# Editing a minibinder against a putative phage head-tail adaptor

Target, a putative phage head-tail adaptor: MKISLFNERITILQSETKTDKIGNHLNEWTEFYSCFATISNENPQEVTEHGVRYDNSKLDFTIRYSSEVANISSIGYQIQFKEELYDILGIDHLNYKKKALKLHCQRVER

Starting minibinder: SVEENLRLVIFFLMQEIRTMSQEEIADLVYRAFDKAMEKGLTDEEFFDLMFDAIDNGEYYEVMDSFLN

All structures and binding effects here came from computation, not measurement.

## Trial 1: D34E

D34E was predicted to leave the interaction with the target about the same. Neither aspartate nor the longer glutamate made steady target contact from this spot in binder helix 2. The starting sequence remained the working design.

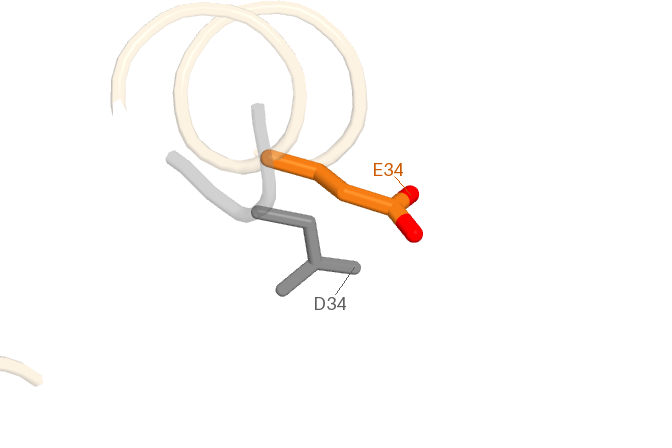
D34E, with no target residue near enough to draw; close-ups show old side chains in gray, new ones in orange and target residues in blue. Here and below, any dashes link polar atoms that lie close in one sampled model; only those that persist from model to model count as bonds in the text.

## Trial 2: R7K, L8K, F11L, E44F

R7K, L8K, F11L and E44F — predicted effect: strongly unfavorable for binding. In binder helix 1, Arg7 had packed against target Phe6 and hydrogen-bonded to Thr38, Leu8 had met target Thr62 and Ala100, and Phe11 had covered target Phe6, Phe36, Ala37 and Thr38. Glu44 in helix 3 had only grazed target Tyr96. The variant could not be placed reliably and was dropped. Burying lysine at position 8 may have been costly, though no edit was isolated.

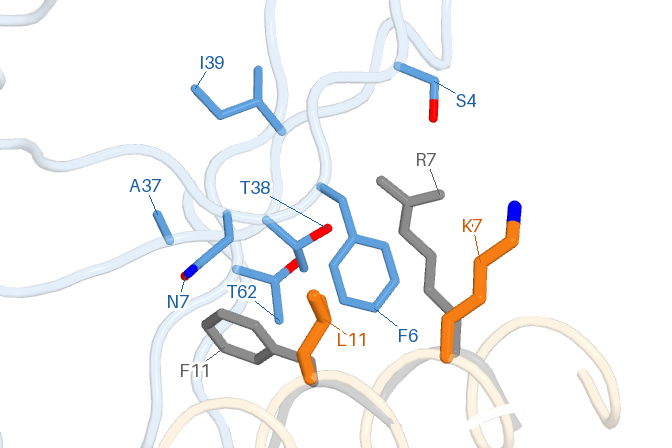
F11L and R7K, overlaid on the earlier pose, with target Phe6, Ala37, Thr38 and Thr62.

## Trial 3: F11L

The effect of F11L alone on predicted binding was favorable. Leu11 kept the contacts with target Phe36 and Ala37 but exchanged Phe6 and Thr38 for Thr62 and Ile63. The pose shifted: binder Glu3 and Arg7 reached target Ile3, and binder Leu6 reached Met1. Binder Arg7 left target Phe6 and Thr38, and binder Glu4 lost its salt bridge to Lys102.

The smaller, nonpolar leucine probably let the helix settle differently against the target's strands. F11L entered the working design, and its gain suggested that the previous loss had involved the accompanying edits.

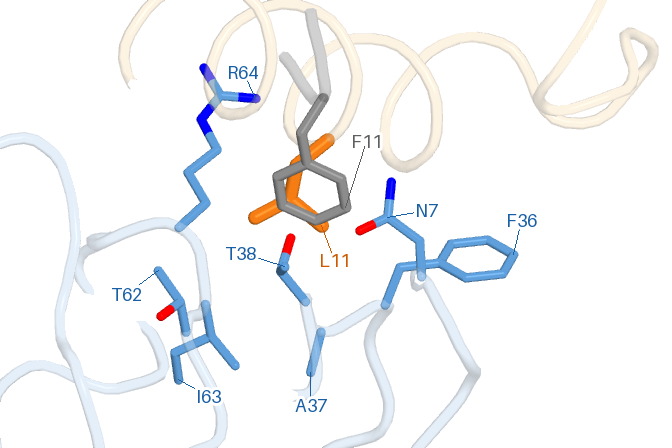
F11L with target Phe36, Ala37, Thr38, Thr62 and Ile63.

## Trial 4: T19G, E23Y, L49I, Y60D

Together, T19G, E23Y, L49I and Y60D strengthened the predicted interaction. In binder helix 2, Glu23 had lacked a steady partner, whereas Tyr23 packed against target Leu5, a good match of aromatic ring and nonpolar side chain. Binder positions 19 (loop), 49 (helix 3) and 60 (helix 4) made no steady target contact before or after. The tyrosine offered the most visible explanation, but credit belonged to the group, and all four were kept.

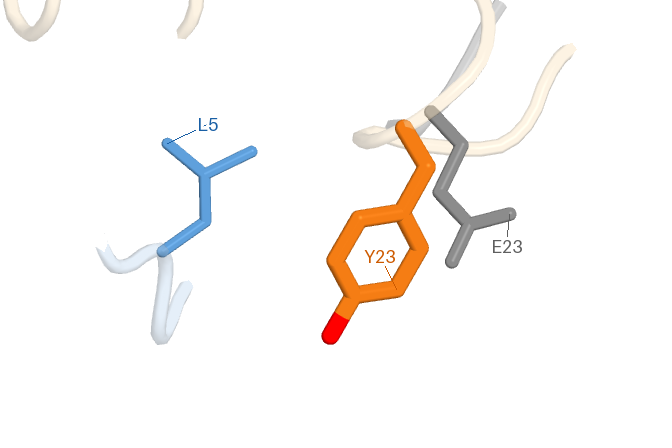
E23Y with target Leu5.

## Trial 5: R7Q, L8Y, L11I, Y30W

R7Q, L8Y, L11I and Y30W — predicted effect: very unfavorable for binding. Binder Arg7 and Tyr30 had both rested on target Ile3, with Arg7 also hydrogen-bonding to the backbone of target Ser4. Binder Leu8 had met target Ala100, and Leu11 had sat against the target's strands. No dependable pose emerged. Larger rings and altered branching may have crowded the interface, but the causes were inseparable. The set was discarded.

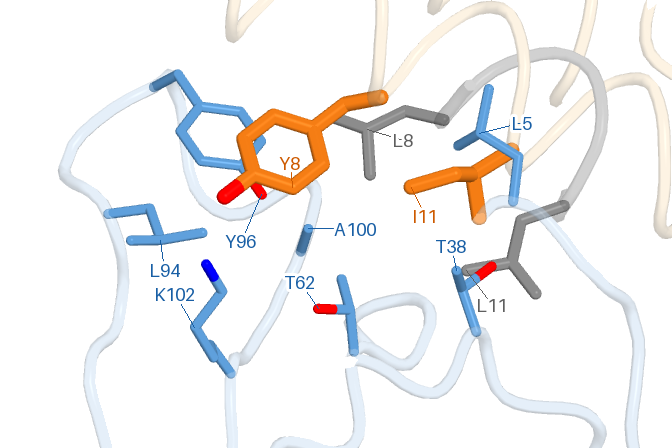
L11I and L8Y with target Thr38, Thr62, Tyr96 and Ala100.

## Trial 6: N5P

The effect of N5P on modelled binding was favorable. Binder Asn5 had by now lost its original contact with target Tyr96, and Pro5 had no steady partner either, so contacts did not explain the gain. Proline is often tolerated near the start of a helix and may have stiffened this end of helix 1. N5P joined the working design.

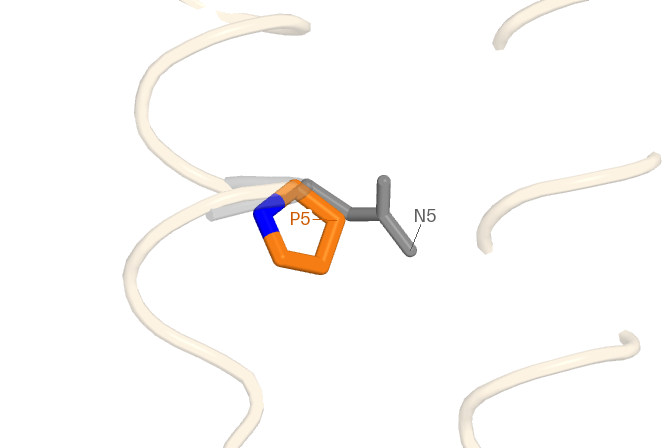
N5P, with no target residue near enough to draw.

## Trial 7: L11E, Q15R, E16D, Q22Y

L11E, Q15R, E16D and Q22Y greatly weakened the predicted interaction. Binder Leu11 had packed against target Phe36, Ala37 and Ile63, Gln15 had hydrogen-bonded to the backbone of target Phe36, and Glu16 had formed a salt bridge with target Arg64. In helix 2, Gln22 had touched target Leu5 and hydrogen-bonded to Asn7. The variant had no reliable pose and was rejected. A charge in the nonpolar site at position 11 was one plausible cause among several.

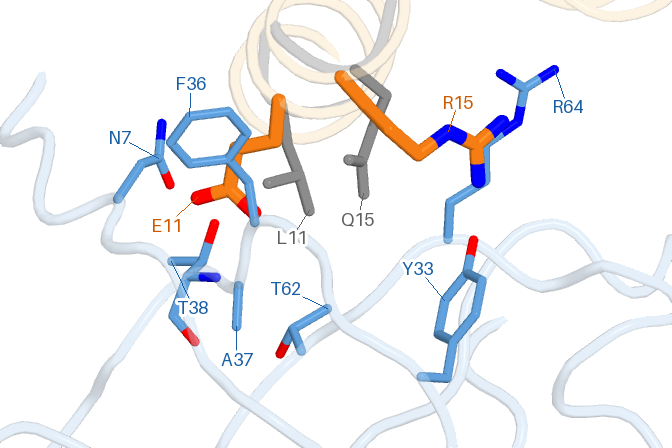
L11E and Q15R, overlaid on the earlier pose, with target Phe36, Ala37 and Arg64.

## Trial 8: E4Q, L11V, E16S, F51R

E4Q, L11V, E16S and F51R — predicted effect: strongly unfavorable for binding. Binder Glu4 had only brushed target Leu94, but Phe51 in helix 3 had packed against target Lys99. The model gave no trustworthy placement. Valine might have underfilled Leu11's site, serine could not replace Glu16's salt bridge, and Arg51 might have repelled target Lys99. None was kept.

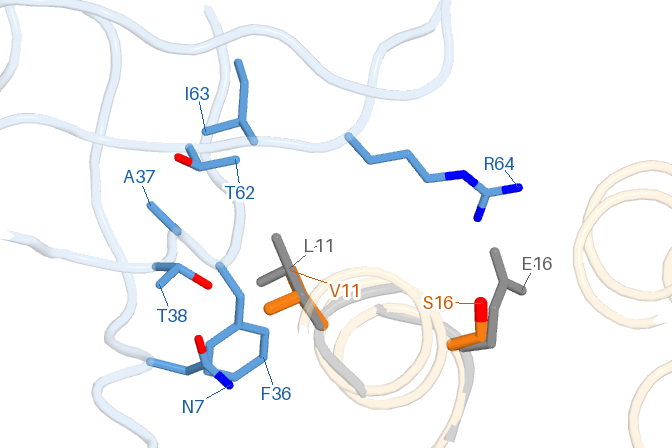
L11V and E16S, overlaid on the earlier pose, with target Phe36, Ala37, Ile63 and Arg64.

## Trial 9: Q15V

The effect of Q15V on predicted binding was highly detrimental. Binder Gln15 had both packed against target Phe36 and hydrogen-bonded to its backbone, while Val15 merely grazed target Arg64. This strand apparently called for a side chain with both reach and a polar tip, which valine lacks. Gln15 stayed.

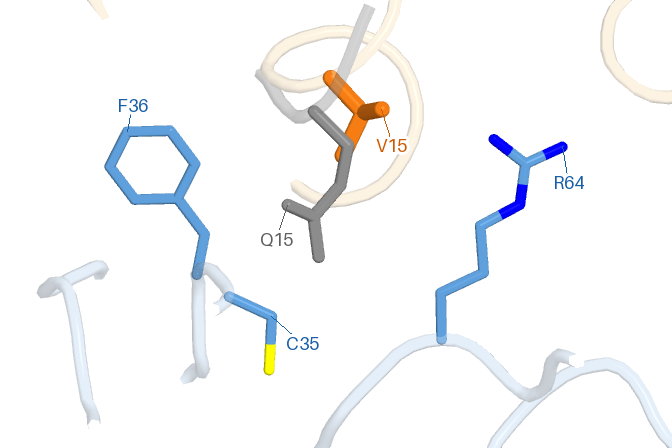
Q15V with target Cys35, Phe36 and Arg64.

## Trial 10: Y30L

Y30L left the predicted interaction essentially unchanged. From binder helix 2, leucine packed against target Met1 and Ile3 as tyrosine had, although binder Glu3 lost touch with Ile3. Nonpolar contact seemed to matter more here than the ring or hydroxyl. The working design retained Tyr30.

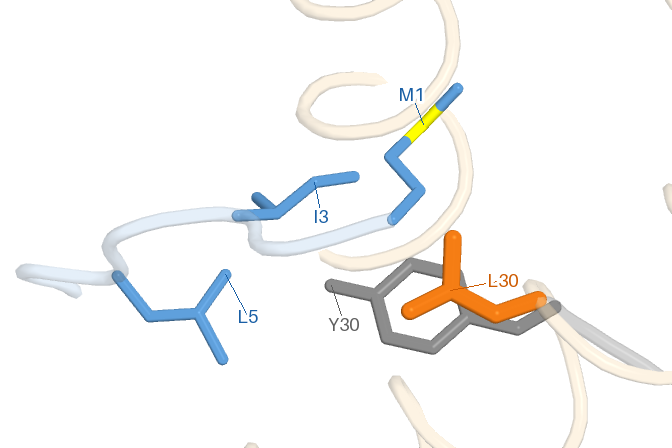
Y30L with target Met1, Ile3 and Leu5.

## Trial 11: A26M

A26M — predicted effect: very unfavorable for binding. Ala26 in binder helix 2 had lightly touched target Leu5, and with methionine no convincing pose was found. The light contact probably did not mean spare room: a long side chain may have obstructed the target's loop or the binder's own packing. Ala26 was retained.

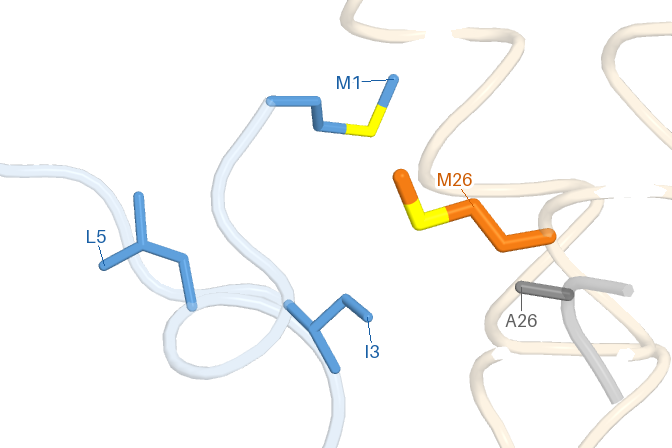
A26M with target Met1, Ile3 and Leu5.

## Trial 12: R7P

The effect of R7P on computed binding was strongly detrimental. Binder Arg7 had packed against target Ile3 and hydrogen-bonded to the Ser4 backbone, and the variant could not be positioned with confidence. Proline cannot donate that hydrogen bond and, sitting deeper in helix 1 than Pro5, may also have distorted the helix. The edit was dropped.

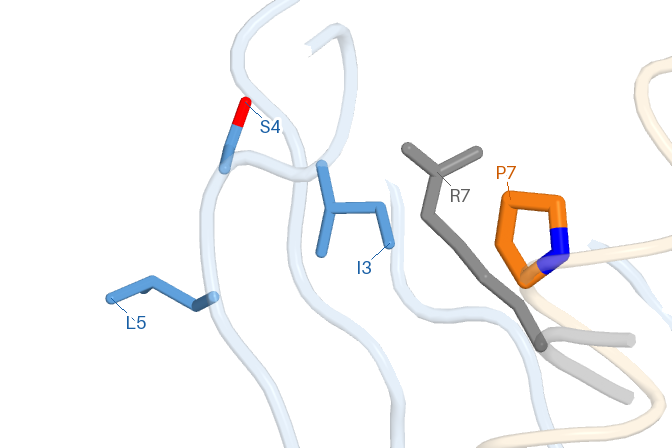
R7P with target Ile3, Ser4 and Leu5.

## Trial 13: L8I

L8I sharply weakened the predicted interaction. Binder Ile8 kept leucine's contact with target Ala100 and added Thr62 and Tyr96. Binder Glu4 regained its salt bridge to target Lys102, and Gln15 engaged target Arg64. However, binder Glu3 left target Ile3, and binder Leu6 left both Met1 and Ile3.

Isoleucine's branch near the backbone may have tilted helix 1 away from the target's N-terminus, a loss the new contacts apparently could not offset. Leu8 stayed.

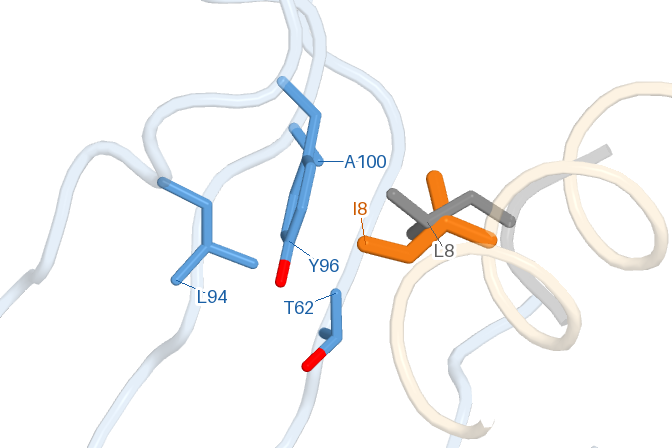
L8I with target Thr62, Leu94, Tyr96 and Ala100.

## Trial 14: E3D, D48E, F51L, D55E

E3D, D48E, F51L and D55E — predicted effect: strongly unfavorable for binding. The shorter binder Asp3 scarcely reached target Ile3. In helix 3, Glu48 preserved the salt bridge to target Lys97 and added packing there, but Leu51 hardly met target Lys99, and Glu55 paired with Lys99 while losing Arg64. Binder Phe47 gained target Tyr96, whereas binder Leu6 lost Met1 and Ile3, and Phe12 lost Ala100. Conserving charge and polarity did not seem to conserve fit, and the set was rejected.

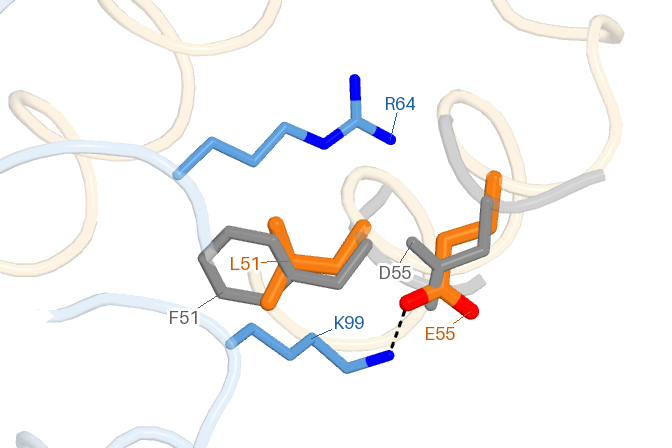
D55E and F51L with target Arg64 and Lys99.

## Trial 15: L11F, M14Q, Y23E, E24Q

The effect of L11F, M14Q, Y23E and E24Q on predicted binding was highly detrimental. Binder Phe11 and Arg7 returned to their original contacts, including target Phe6 and Thr38, while binder Glu3 and Leu6 left the target's N-terminus. Binder Met14 had packed against target Asn7 and Phe36, but Gln14 only skimmed Phe6 and Asn7. Glu23 lost tyrosine's contact with target Leu5, and position 24 still had no steady partner. This resembled a reversal of the F11L shift, though the other edits could have contributed. None was adopted.

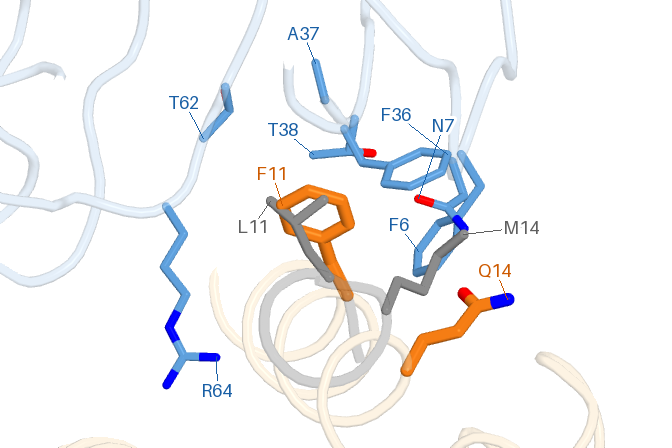
L11F and M14Q with target Phe6, Asn7, Phe36, Ala37 and Thr38.

## Trial 16: F33Y

F33Y greatly weakened the modelled interaction. Phe33 in binder helix 2 had packed against target Met1, while Tyr33 made no steady contact. Binder Leu6 also lost target Ile3, and Gln22 lost a hydrogen bond to target Asn7. The added hydroxyl may have fitted poorly in nonpolar surroundings and disturbed nearby packing. Phe33 stayed.

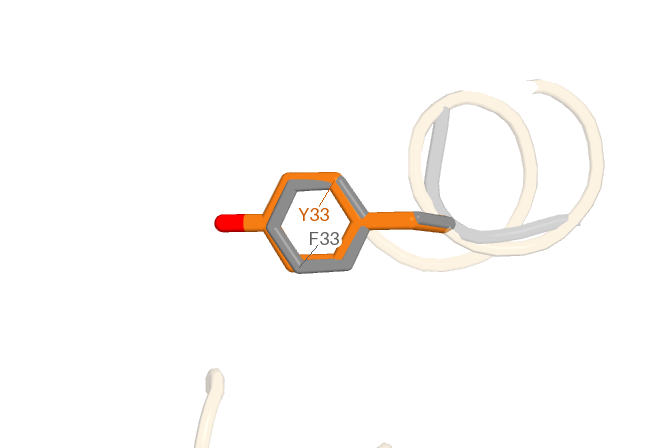
F33Y, with the old binder overlaid on the new pose and no target residue near enough to draw.

## Trial 17: E4T, Y23L, A26G, F51K

E4T, Y23L, A26G and F51K — predicted effect: very unfavorable for binding. Binder Tyr23 and Ala26 had bordered target Leu5, Phe51 had rested on target Lys99, and Glu4 had grazed target Leu94. No credible pose remained. Glycine might have loosened helix 2, and Lys51 might have repelled target Lys99, but neither was tested alone. The set was discarded.

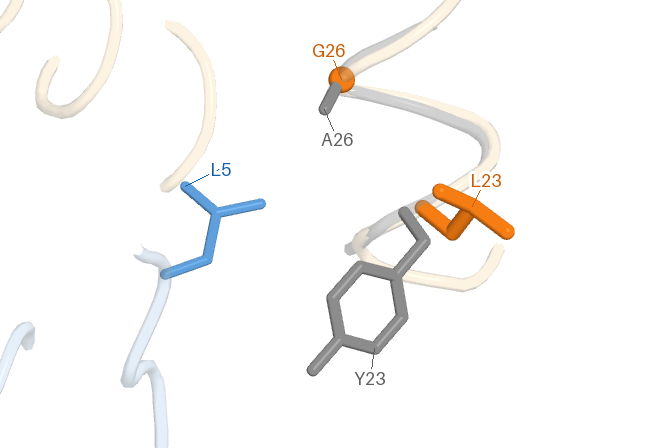
Y23L and A26G, overlaid on the earlier pose, with target Leu5.

## The final design

The best design was the one from trial 6, carrying N5P, F11L, T19G, E23Y, L49I and Y60D. It had a confidently modelled interface and far better predicted binding than the start.

Final sequence: SVEEPLRLVILFLMQEIRGMSQYEIADLVYRAFDKAMEKGLTDEEFFDIMFDAIDNGEYDEVMDSFLN

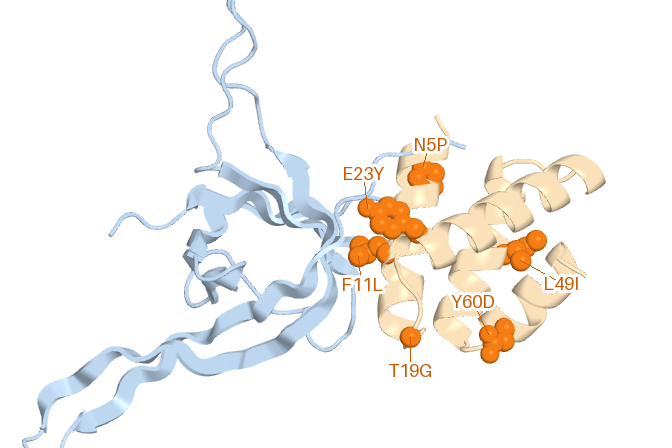
The final complex, with the target in pale blue, the binder in pale orange and side chains that differ from the start as orange spheres.

## What this target wants from a binder

Against the target's strands, the predictions favored leucine at binder position 11 for Phe36, Ala37 and Ile63, leucine at 8 for Ala100, and glutamine at 15 for the Phe36 backbone. Single edits supported all three choices. Binder Phe12 and Met14 supplied further nonpolar packing.

They also favored covering the target's N-terminal Met1, Ile3 and Leu5, using binder Leu6, Ile10, Tyr23, Phe33 and either tyrosine or leucine at 30. Binder Arg7 and Gln22 added hydrogen bonds to target Ser4 and Asn7, and Ala26 seemed to need to stay small.

Target Arg64, Lys97 and Lys99 were matched by acidic binder Glu16, Asp48 and Asp55, with Phe51 lying against Lys99, although these were edited only in groups.

The predictions argued against proline at binder position 7, isoleucine at 8, phenylalanine at 11, valine at 15, methionine at 26 and tyrosine at 33. More tentatively, they disfavored charges at 8, 11 and 51, and new contacts gained at the expense of the grip on the target's N-terminus.